Student: What kind of surface does this binder cover?

Tutor: A largely hydrophobic stretch of strands and loops, with a helix alongside, on a plastid lipid-associated protein/fibrillin conserved domain-containing protein from Chlamydomonadales. Every structure and outcome here is computed, and none is measured in an experiment.

Student: The target's sequence is: MTKAEIDRVLTRLEALNPVPTPLTTPEGLPGVSPLLLGEWDLVYASNGTVVTRTAPAQLLLTASQLPGVGLDEITQVLSLSETGALVASNTAVFGFGPLGSWRIGIEGVWRDAGDGRTARVLFDQVSVKPVGALGLKAPAWVPPLKLATGGLSGPGERRSGADWVTTFVDRDLRVGRGKTGNTFLFRRRPPQ

The starting design, a helical minibinder of 85 residues, is: MLKKLFSKFEKELEELMDEPQLDDSEGRRIKKRIKKGIKFLRKLANKLEKYEGDDDDEEDMEIDREIAEAMLRSILEYVRLLLRR

The predicted pose of the binder on its target:
């Protein structure tokens, strides 16, 4: 299918969204829909593999014209913390030419921006785990390097990531749109 | 910011190529890979001179820099592991 055909299908899917406000209850109170929760694999992005604010986007945009640069295995796990916060854990494998590849994870919380479907993302931590470097595979036992991002405090004036609009979610699929209107289609990972 | 980071890392990679543990045949293969990496970093640094973010990119640039630094640091750790072989 062409990109334009996929985008048209996704627009039709969005019109059938069974959960229009997945970040609130039907009464408008805080309450995350269980359909959001789980492990999601990215299967389509309308502008290629660029995932704004969930990967090193500037590095990817700049380097994407070089051989061996790109993102793969893009996944997102949505879960509730012990305090009821909606936690998003994003991972991807980033290829960086002859230097190697890394599994990059970005963890943060999603907060309702006030409309029950737009999530404001606040980043907490980044992890970087080598998959291979300089033409050699990394041993599986190599632990990830973890970096605190110096997360944002308080609502309002500071934004640490993209606002994400969930425009469709059901048992199997999730569609979201980023700040610039980019469309992302996720498939729920089957349970084991 | 990323350009300065890449230049610093380039120097560290060049210094590692002088290690006597890399003077055997496997070490020469590793040096060849390091040289390819340095060439790649130079190409990338040149491309970064053309890229300019807008006003709402400041937090994104800080995250990108930290990720890039962690990636580059992991390469140095790999070279150090290879030096212990």
């Amino acid at each position: 299918m062409t990109k334009a055909e996929i985008d048209r299908v996704l627009t039709r899917l969005e019109a059938l969204n069974p959960v229009p406000t997945p970040l609130t209850t039907p009464e408008g109170l805080p309450g995350v829909s269980p359909l959001l929760l789980g492990e999601w694999d990215l299967v389509y992005a309308s502008n290629g593999t660029v995932v704004t604010r969930t990967a090193p986007a500037q590095l990817l945009l700049t380097a994407s014209q070089l051989p061996g640069v790109g993102l793969d295995e893009i996944t997102q796990v949505l879960s509730l913390s012990e305090t009821g916060a909606l936690v998003a854990s994003n991972t991807a494998v980033f290829g960086f030419g002859p230097l190697g590849s890394w599994r990059i994870g970005i963890e943060g919380v999603w907060r309702d921006a006030g409309d029950g479907r737009t999530a404001r993302v606040l980043f907490d931590q980044v992890s970087v785990k080598p998959v291979g470097a300089l033409g050699l595979k990394a041993p599986a036992w190599v632990p990830p390097l973890k970096l605190a991002t110096g997360g944002l405090s308080g609502p309002g004036e500071r934004r640490s990531g993209a606002d994400w609009v969930t425009t469709f979610v059901d048992r199997d699929l999730r569609v979201g749109r980023g700040k610039t209107g980019n469309t992302f289609l996720f498939r729920r990972r089957p349970p084991q | 910011m990323l350009k300065k980071l890449f230049s610093k890392f380039e120097k560290e990679l060049e210094e590692l190529m002088d290690e006597p543990q890399l003077d055997d045949s496997e070490g020469r293969r590793i040096k060849k890979r390091i040289k390819k990496g340095i060439k790649f970093l130079r190409k990338l640094a040149n491309k970064l001179e053309k890229y300019e973010g807008d006003d709402d990119d400041e937090e994104d640039m800080e995250i990108d820099r930290e990720i890039a630094e962690a990636m580059l640091r992991s390469i140095l750790e790999y070279v150090r592991l290879l030096l212990r072989r």

The first changes are F40W and R73H. Binder F40, in helix 2, lies against target L66, V69 and F96 through L99, while R73, in helix 3, grazes target L145. Does this variant hold on more tightly?

Tutor: Seemingly not; its predicted grip stays similar. W40 covers the same patch, and H73 has no stable partner. The larger ring apparently finds nothing extra to bury, so the starting design stays.

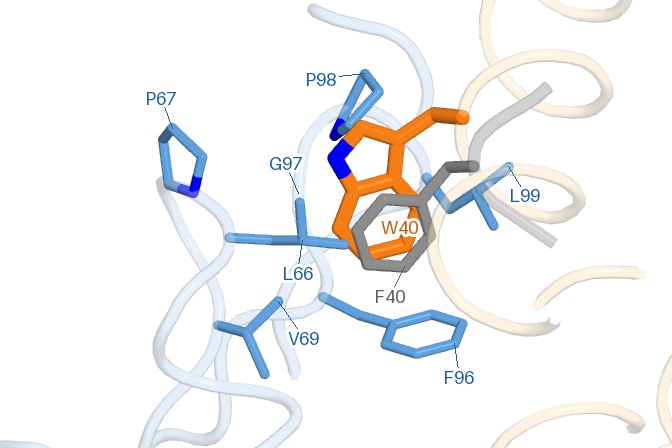
F40W beside target L66, V69 and F96 through L99, with the old side chain gray, the new one orange and target residues blue. Dashes in these pictures mark polar contacts in a single prediction; the text follows the consensus of the predictions, so the two can differ.

Student: Binder L41 in helix 2 touches target L99, and V79 in helix 3 just reaches target L134. Which way does affinity move with L41K and V79F?

Tutor: Downward, in the prediction, and the pair is dropped. No reliable bound arrangement emerges, so contacts cannot explain why. Lysine may put a charge in a greasy spot, or phenylalanine may crowd the target's loop.

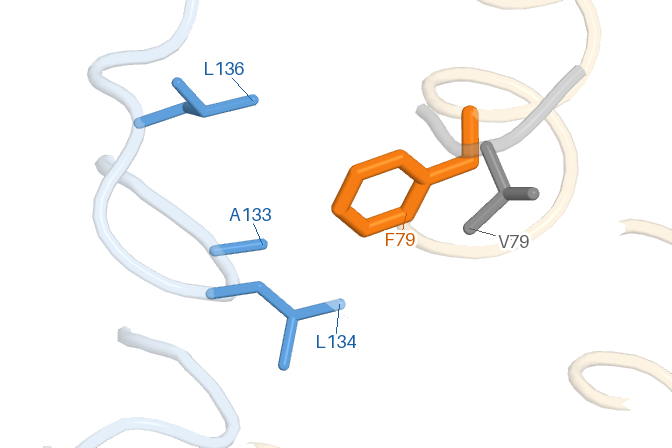
V79F near target A133, L134 and L136.

Student: In helix 3, M61 brushes target Q58, and I67 rests on target P56 and V126. Would binding be better or worse after M61S and I67W?

Tutor: Neither; it is expected to be similar. S61 makes no lasting contact, while W67 keeps isoleucine's partners and adds target I106 and L152. Touching more residues brings no clear benefit here, and neither change is kept.

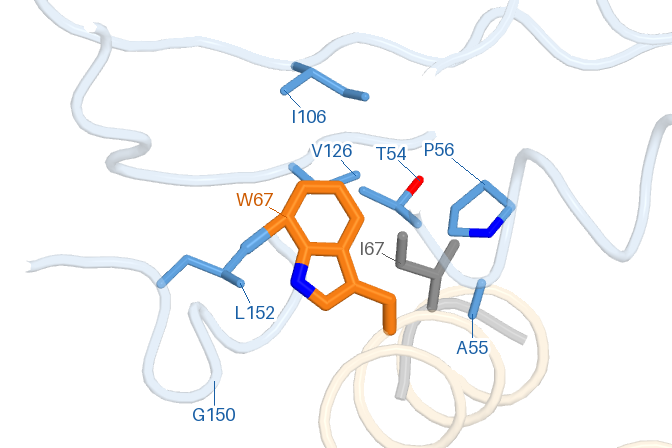
I67W among target P56, I106, V126 and L152, with the old binder laid onto the new pose.

Student: Binder F6, in helix 1, touches target L59, and F40 covers its hydrophobic patch. In helix 3, D64 meets target P56 and hydrogen-bonds to the Q58 backbone, and S74 hydrogen-bonds to target W102. Is it true that F6Q, F40Y, D64A and S74V leave binding unaffected?

Tutor: No, predicted binding drops, and the set is discarded. The binder cannot be placed with confidence. Valine cannot make serine's side-chain hydrogen bond, and glutamine is more polar than phenylalanine, but any of the four could contribute.

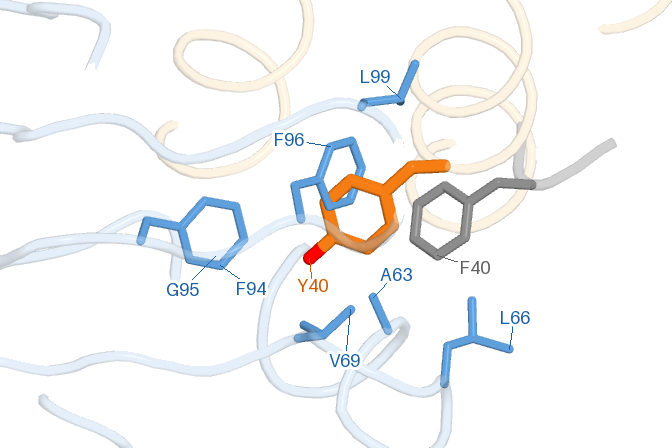
F40Y near target L66, V69, F96 and L99, with the variant laid onto the earlier design's pose.

Student: F6Y and D64N alter those same contacts with target L59, P56 and Q58. Does this design hold on more tightly?

Tutor: Apparently not; the modelled grip is about the same. Y6 only skims target L59, and N64 skims target T54 and A55 without the backbone hydrogen bond. That bond therefore looks dispensable. The start remains the best design so far.

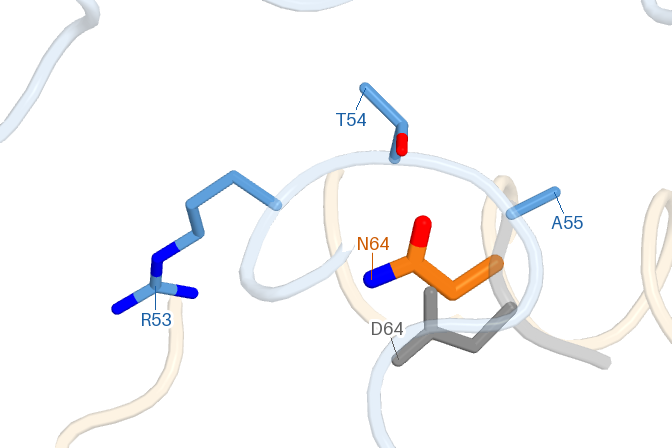
D64N beside target R53, T54 and A55, with the old binder laid onto the new pose.

Student: Binder E59, early in helix 3, leans on target R159. Where does affinity go with E59S?

Tutor: Nowhere; the computed affinity stays put, and the change is set aside. Serine has no steady partner, which suggests that glutamate's contact contributes little despite the opposite charges.

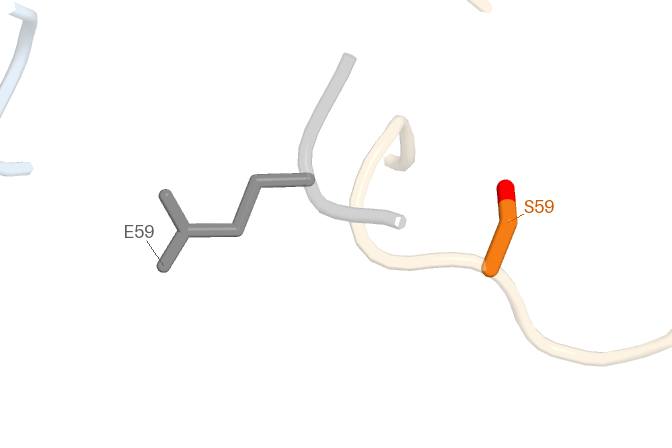
E59S, with the old binder laid onto the new pose and no target residue close enough to draw.

Student: F40G removes the ring lying across target L66, V69 and F96 through L99, and I63V shortens a helix 3 residue touching target F123. Better or worse?

Tutor: Neither, according to the prediction, so both are left behind. G40 hardly reaches target L66 and F96, and V63 meets target L152. Binder R33 picks up target P98, and binder D64 gains a hydrogen bond to the target's L59 backbone. These may compensate, although the contacts don't fully explain why the ring is so expendable.

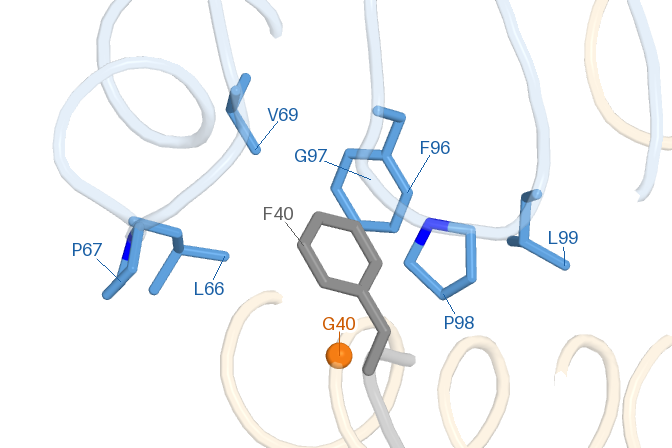
F40G opposite target L66, V69 and F96 through L99.

Student: Binder L44, in helix 2, nestles among target L59, A63, L66 and F96, and D64 bonds to the target's Q58 backbone. Would L44H with D64A leave binding unaffected?

Tutor: Yes, essentially, as modelled. H44 retains only target L66, and A64 grazes target A55 and L59. The starting design seems to tolerate thinner packing along the target's helix, but neither change carries forward.

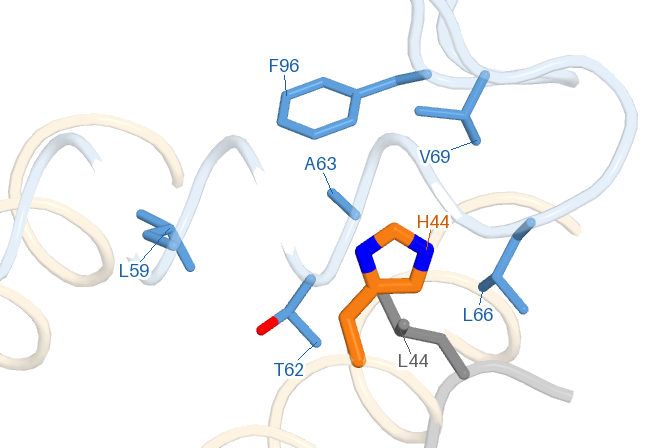
L44H facing target L59, A63, L66 and F96.

Student: Binder K43, also in helix 2, lies along target L66. Does K43R tighten the hold?

Tutor: Seemingly not; the expected hold is similar, and lysine stays. Arginine keeps the charge and only brushes L66, so this is probably a peripheral contact.

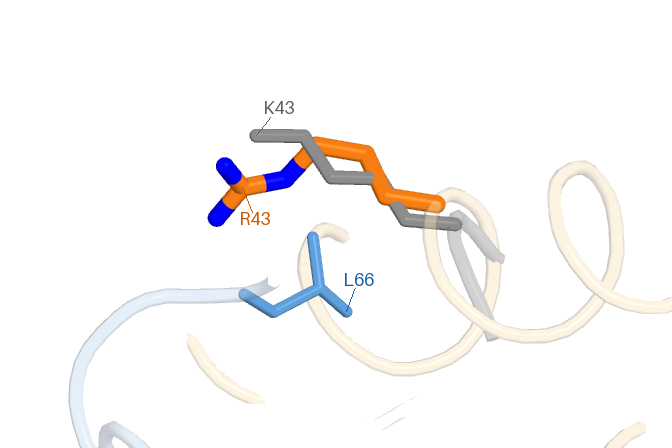
K43R next to target L66.

Student: Back at binder E59, beside target R159, which direction does affinity take with E59N?

Tutor: It stays level in the prediction, so glutamate remains. Like serine, asparagine finds no stable contact, again suggesting that the charge here is optional.

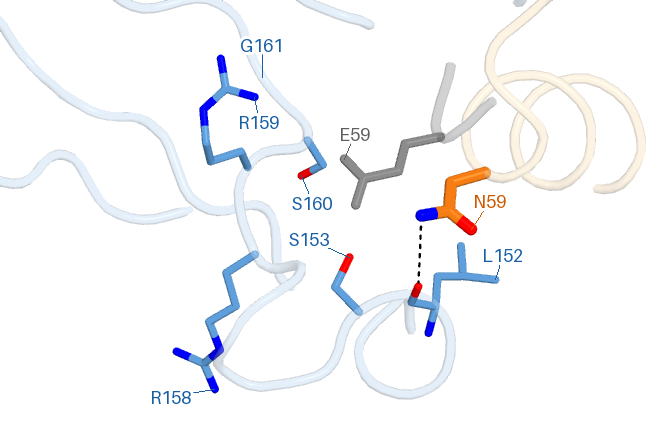
E59N near target L152, R158 and R159.

Student: Binder R73 only just reaches target L145. Would it bind better or worse after R73K?

Tutor: Neither; predicted binding is similar. Lysine makes no persistent contact, and there was probably little to lose. The starting design still stands.

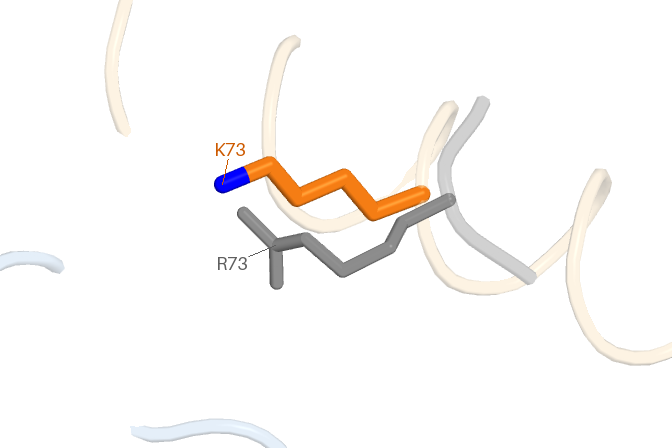
R73K, with the old binder laid onto the new pose and no target residue within drawing range.

Student: In helix 3, S74 hydrogen-bonds to target W102, and Y78 sits against target P130, A133 and A138. Is binding unaffected by S74G with Y78D?

Tutor: No, it is predicted to fall, and both are rejected. With no trustworthy complex, the cause is a guess. Aspartate would bring charge to a nonpolar patch, while glycine removes a hydroxyl and may weaken the helix.

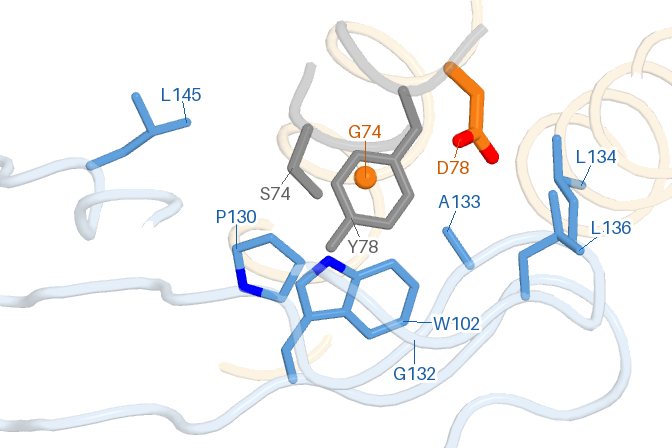
Y78D and S74G near target W102, P130 and A133, with the variant laid onto the earlier design's pose.

Student: Binder R33, in helix 2, touches target L134, and D64 meets target P56 and Q58. Does the design with R33E and D64W hold on more tightly?

Tutor: Seemingly yes; predicted binding improves, making this the best design so far. E33 still touches L134, while W64 lies on target V51 and P56. Binder R29 also gains target L136. Trading a dispensable hydrogen bond for a broad nonpolar ring is a plausible reason, though the charge reversal at 33 may share the credit.

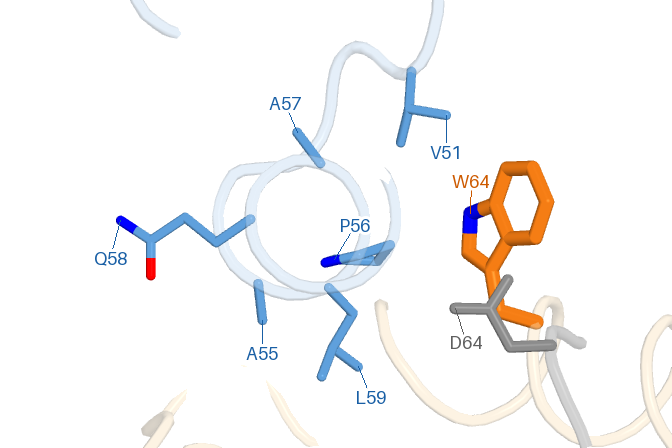
D64W beside target V51, P56 and Q58.

Student: On that design come I63L, A70L, M71I and Y78F, all in helix 3. Beforehand, I63 grazes target R159, A70 touches target L147, M71 meets target F94, F96 and V128, and Y78 meets target A133 and A138. Which way does affinity move?

Tutor: Upward, as computed, and all four carry forward. L63 reaches target F123 and T149, and L70 spreads over target V126 through V128, L145 and L147. I71 sits on target F94, I104 and V128, while F78 adds target W102 and P130. The helix probably fits the hydrophobic strands more snugly, but no single change can be credited.

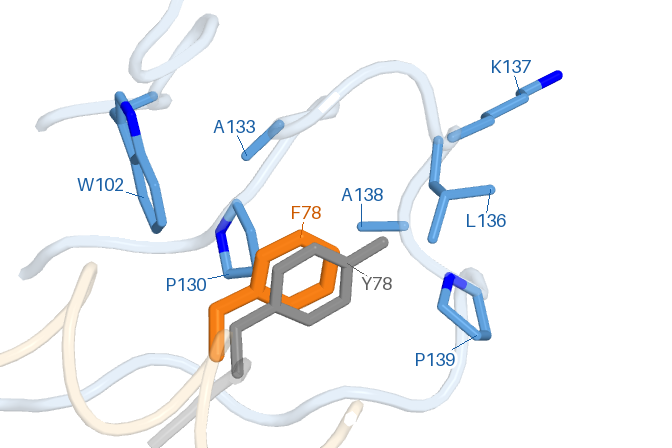
Y78F among target W102, P130, A133 and A138.

Student: Next are K47R, Y51K, D56E and W64Q. In helix 2, K47 hydrogen-bonds to target Q65, and Y51 lies on target Q58, L59 and T62, hydrogen-bonding to T62. The binder's loop residue D56 has no steady partner, and W64 covers target V51, P56 and I106. Better or worse?

Tutor: Far worse, the prediction says, so none is kept. R47 bonds to the target's Q65 backbone and E56 stays free, but K51 and Q64 only graze the target's helix. Binder D60 also loses its salt bridge to target R53. Removing both aromatic rings likely costs packing, though their shares cannot be separated.

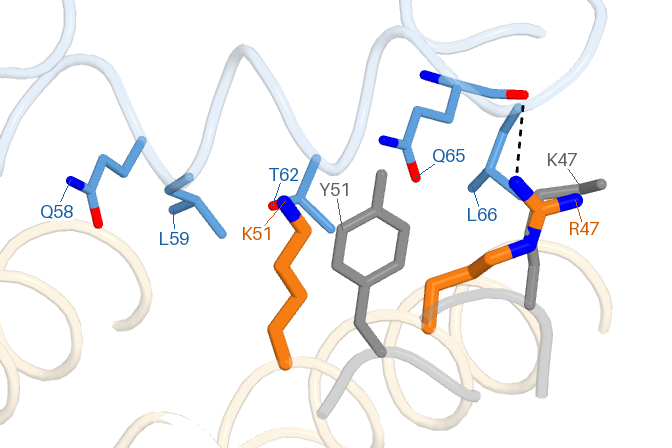
K47R and Y51K along target Q58, L59, T62, Q65 and L66.

Student: Binder G37, in helix 2, skims target P98 and L99. In helix 3, E66 skims target L147, L70 spans the target's strands, and I75 touches target F96, L99 and W102. Would G37L, E66R, L70W and I75F leave binding unaffected?

Tutor: No, modelled binding drops sharply, and the set is discarded. L37 settles on target P98 and L99, and R66 still only skims L147. W70 gains target W102 but loses V126, S127 and L147, while F75 trades target F96 and W102 for A133 and L134. The rings may be too bulky, and R66 may repel target R159.

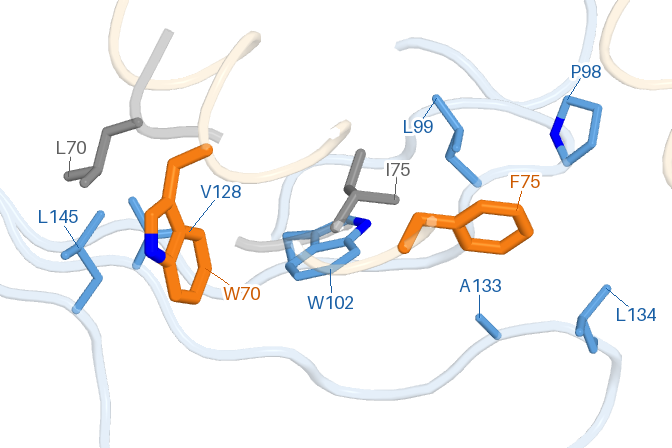
L70W and I75F near target L99, W102, V128, L134 and L145.

Student: That leaves binder I75 against target F96, L99 and W102. Does I75M alone give a tighter hold?

Tutor: Seemingly yes, with a large predicted gain. M75 keeps target L99 and W102 and exchanges F96 for L134. Binder I71 picks up target F96 and W102, and binder E66 forms a salt bridge with target R159, although binder W64 and L70 shed some contacts. Flexible, unbranched methionine may let the helix seat more comfortably.

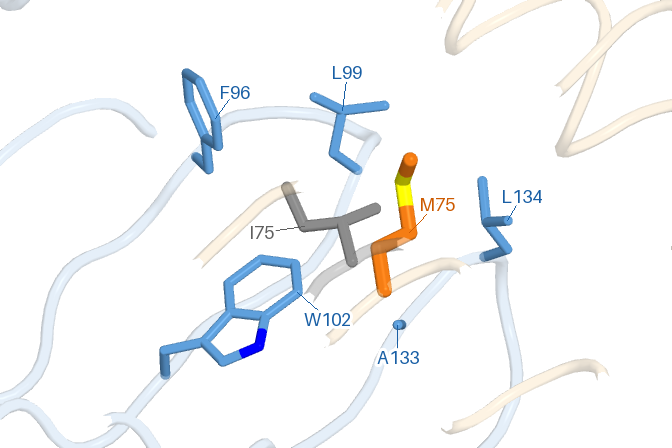
I75M among target F96, L99, W102, A133 and L134.

Student: Which design is best overall?

Tutor: This last one, predicted to bind far better than the start. It carries R33E, I63L, D64W, A70L, M71I, I75M and Y78F: MLKKLFSKFEKELEELMDEPQLDDSEGRRIKKEIKKGIKFLRKLANKLEKYEGDDDDEEDMELWREIAELILRSMLEFVRLLLRR

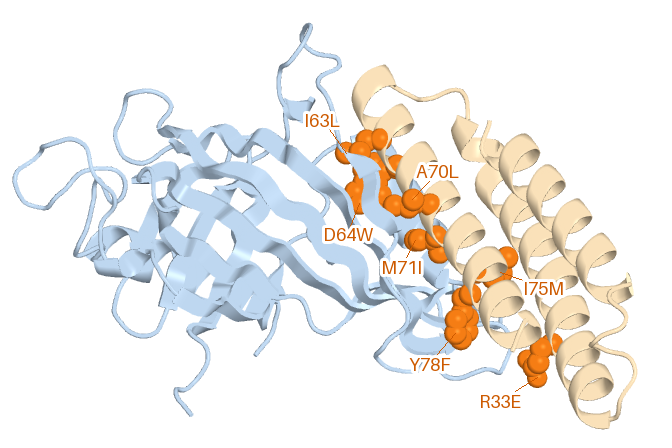
The final complex, with the target pale blue, the binder pale orange and side chains that differ from the start as orange spheres.

Student: So what does this target want from a binder?

Tutor: The predictions favor a well-fitted hydrophobic face on helix 3. The clearest case is methionine at 75, against target L99, W102 and L134. Grouped changes support tryptophan at 64, leucines at 63 and 70, isoleucine at 71 and phenylalanine at 78. Helix 2 supplies L41 and Y51, and the modelled polar links join binder K47, D60, E66 and S74 to target Q65, R53, R159 and W102, respectively.

Binder positions 40, 43, 59 and 73 look tolerant, at least in the starting design. With the caution that each came alongside other changes, the predictions disfavor charges at 41, 51 and 78, losing serine at 74 or tryptophan at 64, and bulky rings at 70, 75 and 79.